Designing a nanobody against Cx9C motif-containing protein 4

The target is mitochondrial Cx9C motif-containing protein 4 from Agaricomycetes.

Target sequence: MASKNSEPPCQTEACSLQSCLNKNTYSPERCDEHLKNLYLCCQKMYDDDSDGRTESTACPMPDVVKRWIKDHST

Starting nanobody, numbered sequentially: QVQLVESGGGLVQAGGSLRLSCAASGFTSSSYQSHWYRQAPGKEREWVAAIGTSGSNIHYADSVKGRFTISRDNAKNTVYLQMNSLKPEDTAVYYCNVLLLTRESGLRRYWGQGTQVTVSA

Backbone model:
Amino acid sequence: MASKNSEPPCQTEACSLQSCLNKNTYSPERCDEHLKNLYLCCQKMYDDDSDGRTESTACPMPDVVKRWIKDHST
Amino acid sequence: QVQLVESGGGLVQAGGSLRLSCAASGFTSSSYQSHWYRQAPGKEREWVAAIGTSGSNIHYADSVKGRFTISRDNAKNTVYLQMNSLKPEDTAVYYCNVLLLTRESGLRRYWGQGTQVTVSA
């Protein structure tokens, strides 16, 4: 079981989002690109996971991520 | 299910103090930022204070600096707003707010129901 990472997948993107949100207390929508980057990272992690075991505390559940991306496609 | 409950509001005379609490439940993470907002009747909602996940990154609106103190107790999942030297202008409904990423819902902003603060002259 032991964690092979000192940092979960997509943690860098989650930290970037959190930093942005801390700086933009009135206007969290200024952080929408950071949010998109996190969810795209999470989606790629899930898409690359052939055995279905990959997870990260930085990421929402797979269908939450998939739904958000579908709803925010450009 | 995430819930935020504000408490501690009431009627106080000018120069007095109140301590507001925002108790959060329905999640186990302490990695969220918290904010206090207020809205007086007929006015737009106004940001008051913010505190980061570790109890650092504390910020205040200019109108409350030196009088209000935001803090948090992560063991209790509770954020506080100590309001001193209250003025009639501080009369408003005070709302707490968290921005939280959960596995079940993604990144969402959650609001409490608000607590009324009335400062009489």
């Amino acid at each position: 079981m032991a964690s092979k990472n000192s940092e979960p997948p997509c943690q860098t993107e989650a930290c970037s989002l959190q930093s942005c949100l801390n700086k933009n207390t009135y206007s969290p929508e200024r952080c929408d690109e950071h949010l998109k980057n996190l969810y795209l990272c999470c989606q790629k992690m899930y898409d690359d996971d052939s055995d279905g075991r990959t997870e990260s505390t930085a990421c929402p559940m797979p269908d939450v991520v998939k739904r958000w991306i579908k709803d925010h496609s450009t | 299910q995430v819930q935020l409950v504000e408490s501690g509001g009431g009627l106080v005379q000018a120069g007095g103090s109140l301590r507001l609490s925002c108790a959060a439940s329905g999640f186990t993470s302490s990695s969220y930022q918290s904010h206090w907002y207020r809205q007086a009747p007929g006015k737009e909602r106004e940001w008051v204070a913010a505190i980061g996940t570790s109890g650092s990154n504390i910020h205040y609106a200019d109108s409350v600096k030196g009088r209000f103190t935001i803090s948090r107790d992560n063991a209790k999942n509770t954020v506080y707003l100590q309001m001193n030297s209250l003025k009639p202008e501080d009369t408003a409904v005070y709302y707490c707010n968290v921005l939280l990423l959960t596995r079940e819902s993604g990144l969402r902003r959650y609001w409490g129901q608000g607590t009324q603060v009335t400062v009489s002259a």

All structures and outcomes here are computed predictions, plausible but not confirmed by measurement.

In round 1, does L99D+G106V, in the binder's CDR3 loop, weaken or strengthen binding?

Prediction: It weakens binding, and the starting design remains the current lead. The changes add a negative charge and replace a flexible glycine, but neither design has a reliable placement on the target, so contacts cannot explain the loss.

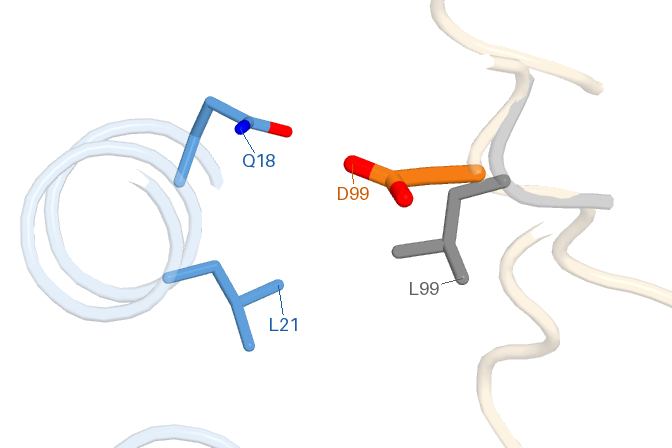
L99D near target Q18 and L21, with the old binder laid onto the new pose, the old side chain gray, the new one orange and target residues blue. Here and below, any dashes link polar atoms that lie close in one sampled model; a bond that most other predictions lack is treated as absent in the text.

In round 2, does R103I, also in CDR3, lose or gain affinity?

Prediction: It loses affinity and is dropped. A long, charged side chain becomes branched and hydrophobic, but with both poses uncertain, the cause stays open.

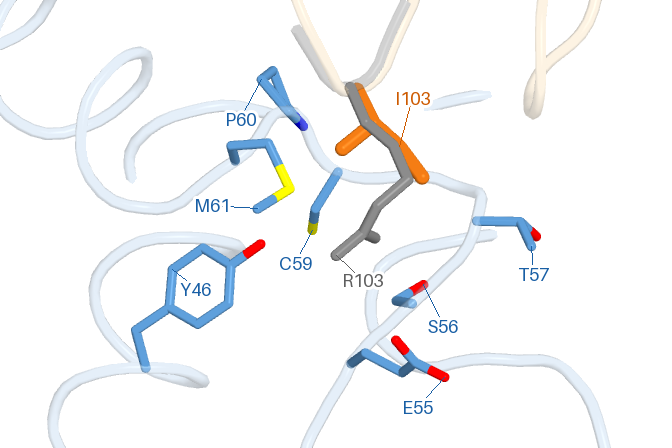
R103I with target Y46, E55, C59 and M61 among the surrounding residues.

Would round 3's H35Y, in CDR1, be preferred over the current lead?

Prediction: Yes, it binds far better and becomes the current lead. Where there was no dependable pose, binder Y35 now rests against target T25 and hydrogen-bonds to its backbone. Tyrosine reaches farther than histidine, which may let it anchor the binder to this target loop.

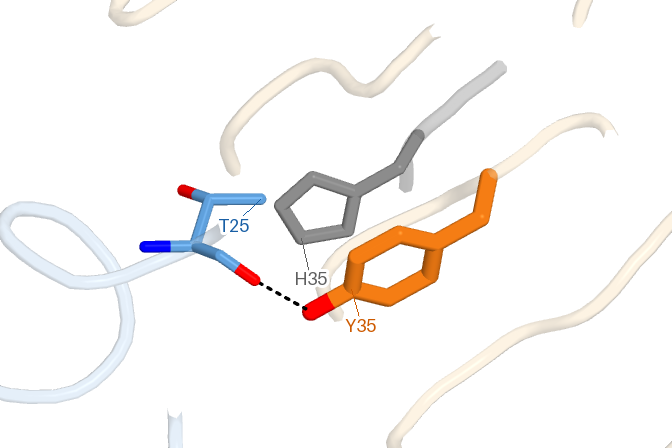
H35Y beside target T25.

In round 4, what is the effect of Y35F on binding?

Prediction: Strongly negative, so Y35 stays. Phenylalanine keeps the ring but lacks the hydroxyl, and the binder no longer settles into a clear pose. This suggests that the hydrogen bond to the target's T25 backbone is central to tyrosine's benefit.

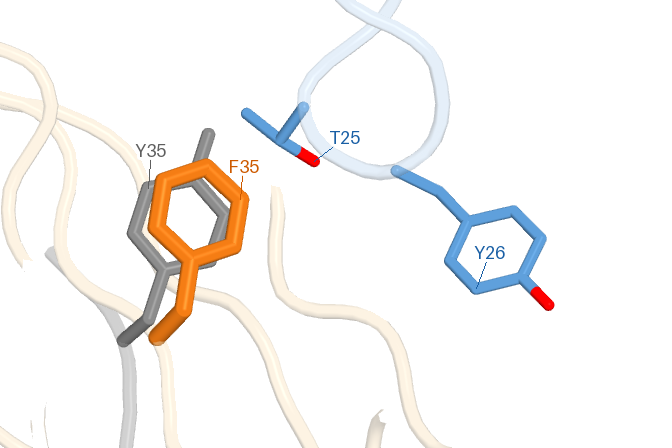
Y35F beside target T25 and Y26.

Does round 5's S56R+L99P weaken or strengthen binding?

Prediction: It weakens binding greatly, and both changes are discarded. In the current lead, S56 in CDR2 only grazes target N22, while L99 lies against target P28. The variant has no reliable pose. Proline may distort CDR3, or arginine may crowd the interface; this round cannot separate the two.

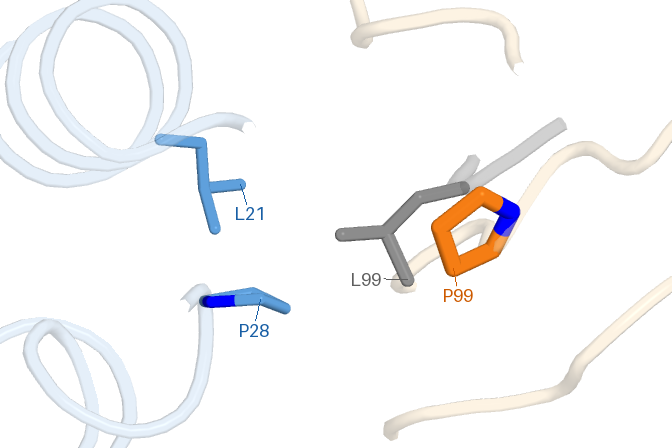
L99P near target L21 and P28, with the variant laid onto the earlier design's pose.

In round 6, does T53Y+S54D, in CDR2, lose or gain affinity?

Prediction: It gains affinity and becomes the current lead. Binder position 53 keeps its backbone hydrogen bond to target N22, and its new ring meets target M1 and N22. Binder D54 hydrogen-bonds to N22, where serine had no lasting contact, and binder Q33 also settles against it. Surrounding this asparagine, whose amide can donate a bond to aspartate, probably helps, though neither change earns the credit alone.

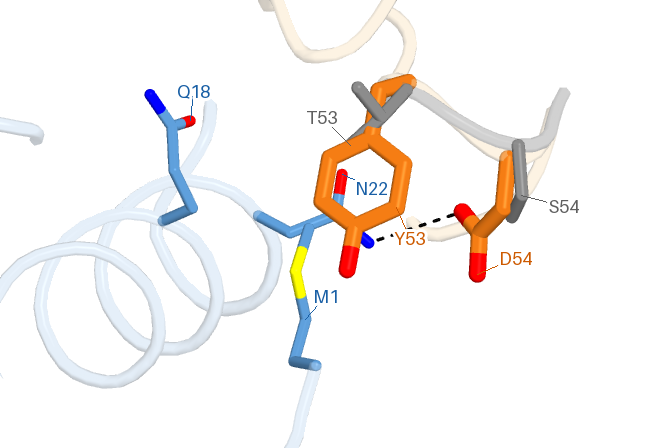
T53Y+S54D with target M1, Q18 and N22.

Would round 7's S31K+Q33V, in CDR1, be preferred for engaging the target?

Prediction: Yes, it binds better, and both changes carry forward. Binder position 31 stays peripheral, brushing target Q18 but no longer M1. V33 keeps glutamine's contacts with target L21 and T25 while giving up N22. Elsewhere, binder Y53 gains contact with target Q18, and binder H59 with target Y26. Nonpolar valine may suit L21 better, but its contribution is not isolated.

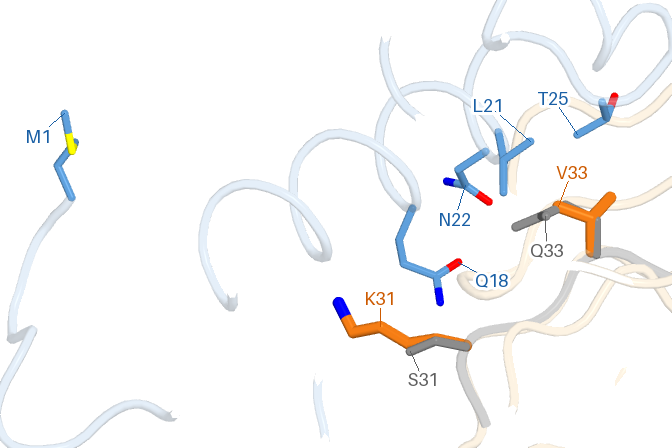
S31K+Q33V with target M1, Q18, L21, N22 and T25.

In round 8, how does Y35Q+A50Y affect binding?

Prediction: Very negatively, and the current lead stands. Both positions still touch target T25, but position 35 loses its hydrogen bond. Binder N57 and R103 lose bonds to target T25 and C59 respectively, and binder H59 leaves target Y26, although binder L99 gains target L21. The lost tyrosine bond echoes round 4, but a bulky ring at CDR2 position 50 may also shift the binder.

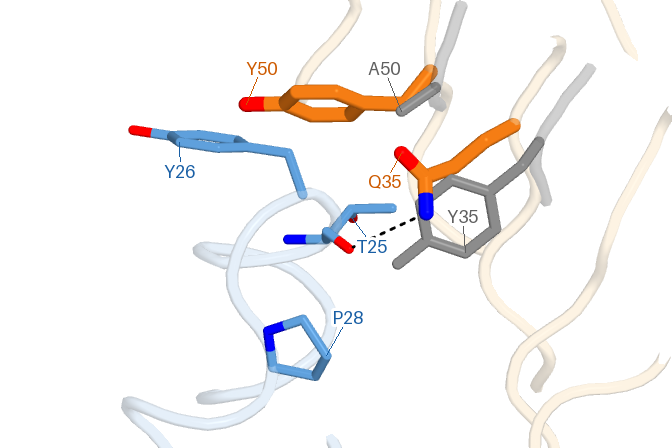
Y35Q+A50Y with target T25, Y26 and P28.

Does round 9's Y53F+R109K weaken or strengthen binding?

Prediction: Neither; it is about steady, and the changes are not kept. Binder F53 preserves tyrosine's contacts with target Q18 and N22, so this hydroxyl appears dispensable. In CDR3, position 109 gives up a faint touch on target P28, and binder N57 stops leaning on target N22, with little apparent cost.

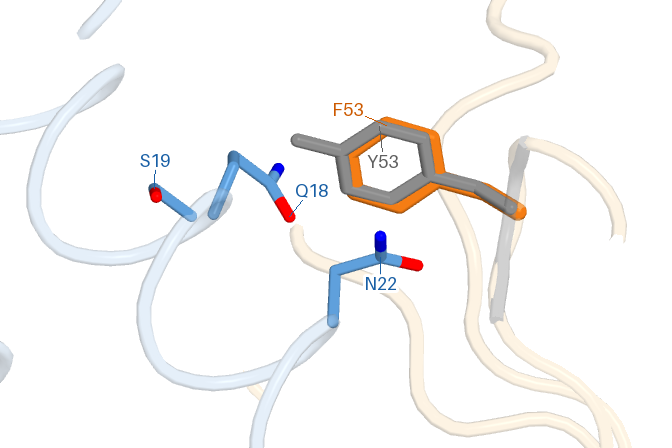
Y53F beside target Q18, S19 and N22.

In round 10, does I58T, in CDR2, lose or gain affinity?

Prediction: There is no clear gain or loss, so I58 stays. Neither side chain makes sustained contact with the target, which may explain the tolerance. Binder K31 sits more firmly against target Q18, while binder N57 loses its packing against target N22.

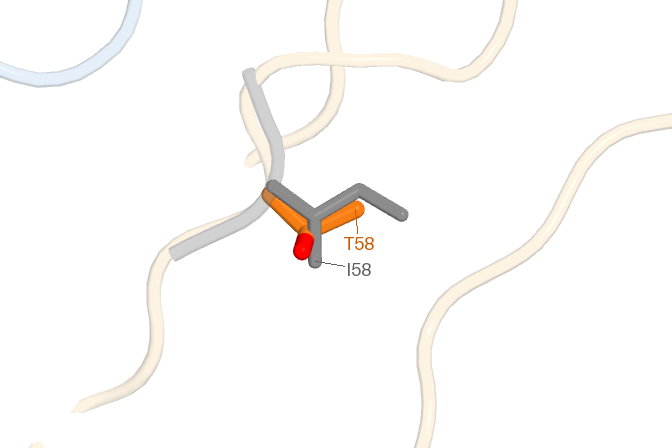
I58T, with no target residue close enough to draw.

Would round 11's L101I, in CDR3, be preferred over the current lead?

Prediction: No, the current lead binds better and is retained. Binder L101 skims target Q18, L38, Y39, A58 and P60, whereas isoleucine skims L17, Q18 and L38. Branching nearer the backbone may fit less well, though such light contacts explain little.

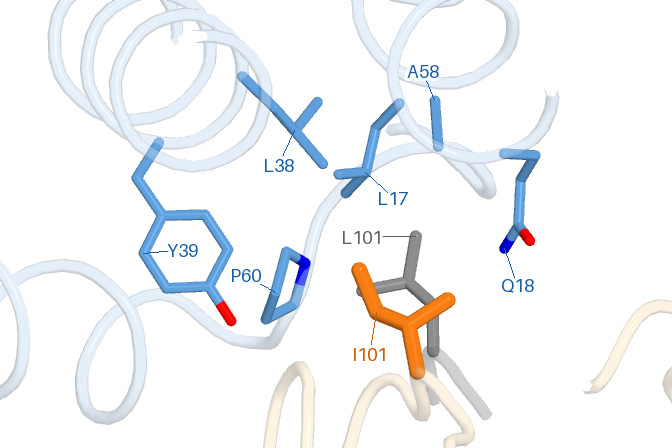
L101I among target L17, Q18, L38, Y39, A58 and P60.

In round 12, what is the effect of Y53G+E104Q on binding?

Prediction: Negative. Neither change is kept. Binder G53 retains the backbone bond to target N22, but the ring's packing against Q18 and N22 disappears, as does binder D54's bond to N22. Binder K31 gains a backbone bond to Q18. CDR3 position 104 grazes target M61 and V64 either way, so the missing ring is the likelier, though unproven, cause.

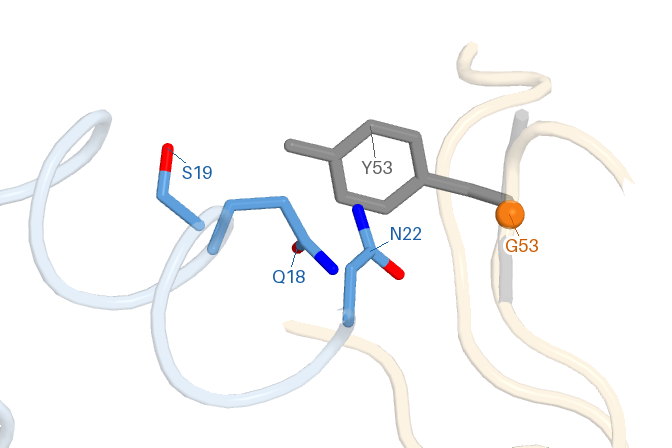
Y53G beside target Q18, S19 and N22.

Does round 13's T102K+G106D, in CDR3, weaken or strengthen binding?

Prediction: It weakens binding sharply and is set aside. Binder position 102 still brushes target P60, while position 106 stays near target Y39 and V64 and trades P60 for W68. Binder L101 gains packing against P60, but binder L107 loses its backbone bond to target Y39. New charges beside this largely nonpolar surface, or the loss of glycine's flexibility, could be responsible.

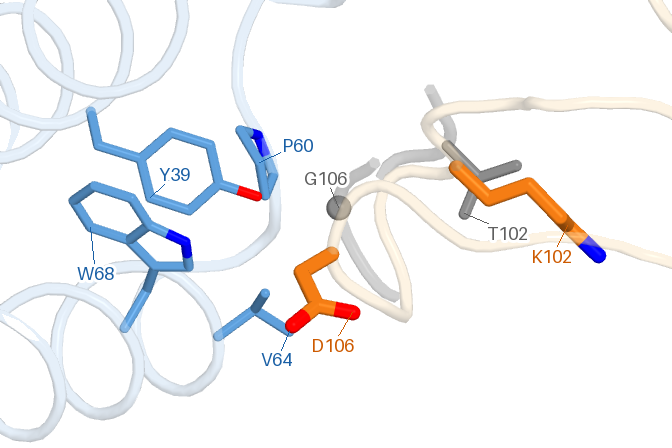
T102K+G106D with target Y39, P60, V64 and W68.

In round 14, does G52Y+R103V lose or gain affinity?

Prediction: It loses a great deal, leaving the current lead in place. Binder R103 forms a salt bridge with target E55, bonds to the backbone of target C59, and both lies against target M61 and pairs with it backbone to backbone. The variant cannot be placed reliably. Valine cannot supply arginine's charge or reach, consistent with round 2. However, G52 in CDR2 sits close to target N22 and T25, where tyrosine might not fit.

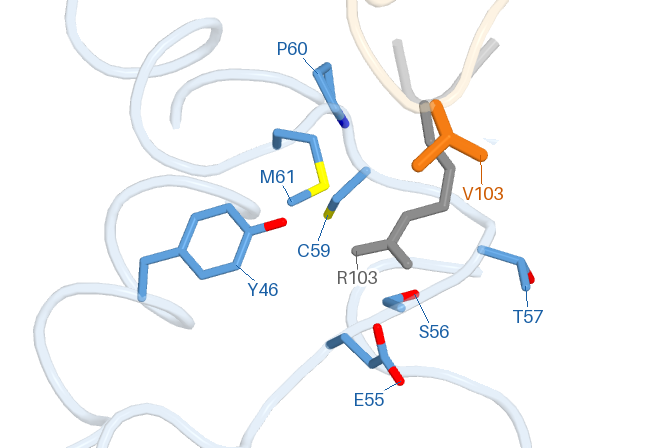
R103V with nearby target residues including Y46, E55, C59 and M61.

Would round 15's V33L be preferred for engaging the target?

Prediction: No; neither binds clearly better, so V33 stays. Both side chains nestle against target L21 and T25, suggesting that this spot accepts some variation in nonpolar size.

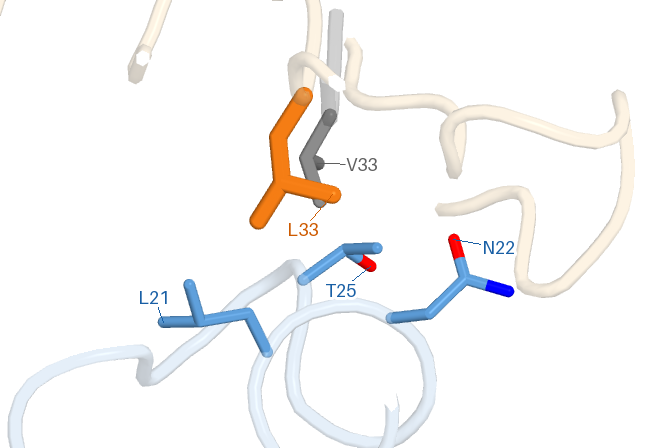
V33L beside target L21, N22 and T25.

In round 16, what does L107I, in CDR3, do to binding?

Prediction: The effect is strongly negative, and L107 stays. Leucine spans target L21 and L35. Isoleucine keeps L35 and the backbone bond to target Y39 but loses L21, which binder L99 picks up. Since the two side chains are isomers, shape seems to matter beyond hydrophobicity here.

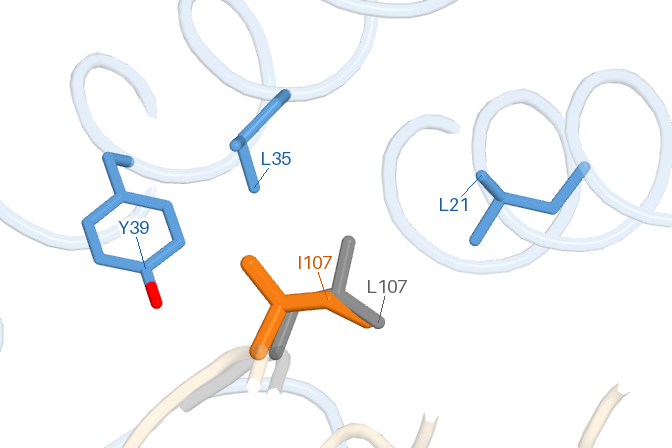
L107I with target L21, L35 and Y39.

The best design overall comes from round 7, carries S31K+Q33V+H35Y+T53Y+S54D, and is predicted to bind far better than the start, with a confidently modelled interface.

Final sequence: QVQLVESGGGLVQAGGSLRLSCAASGFTSSKYVSYWYRQAPGKEREWVAAIGYDGSNIHYADSVKGRFTISRDNAKNTVYLQMNSLKPEDTAVYYCNVLLLTRESGLRRYWGQGTQVTVSA

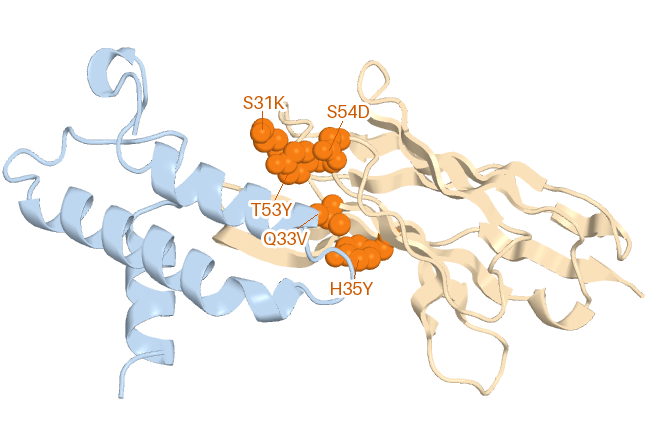
The final complex, with the target pale blue, the binder pale orange and side chains that differ from the start as orange spheres.

The predictions favor a binder that grips the target from Q18 to Y26. They call for tyrosine at binder position 35 to bond with the target's T25 backbone, and valine or leucine at 33 against target L21 and T25. Around target N22, they favor an aromatic ring at binder position 53 together with aspartate at 54. Binder A50, N57 and H59 complete this patch.

In CDR3, the predictions favor R103 facing target E55, C59 and M61, L107 bridging target L21 and L35, and L99 against target P28. They argue against removing the binder's Y35 hydroxyl, making position 103 hydrophobic, or putting isoleucine at 101 or 107. Less certainly, because these changes come in pairs, they discourage bulky rings at 50 and 52, glycine at 53, aspartate or proline at 99, valine at 106, and new charges at 56, 102 and 106.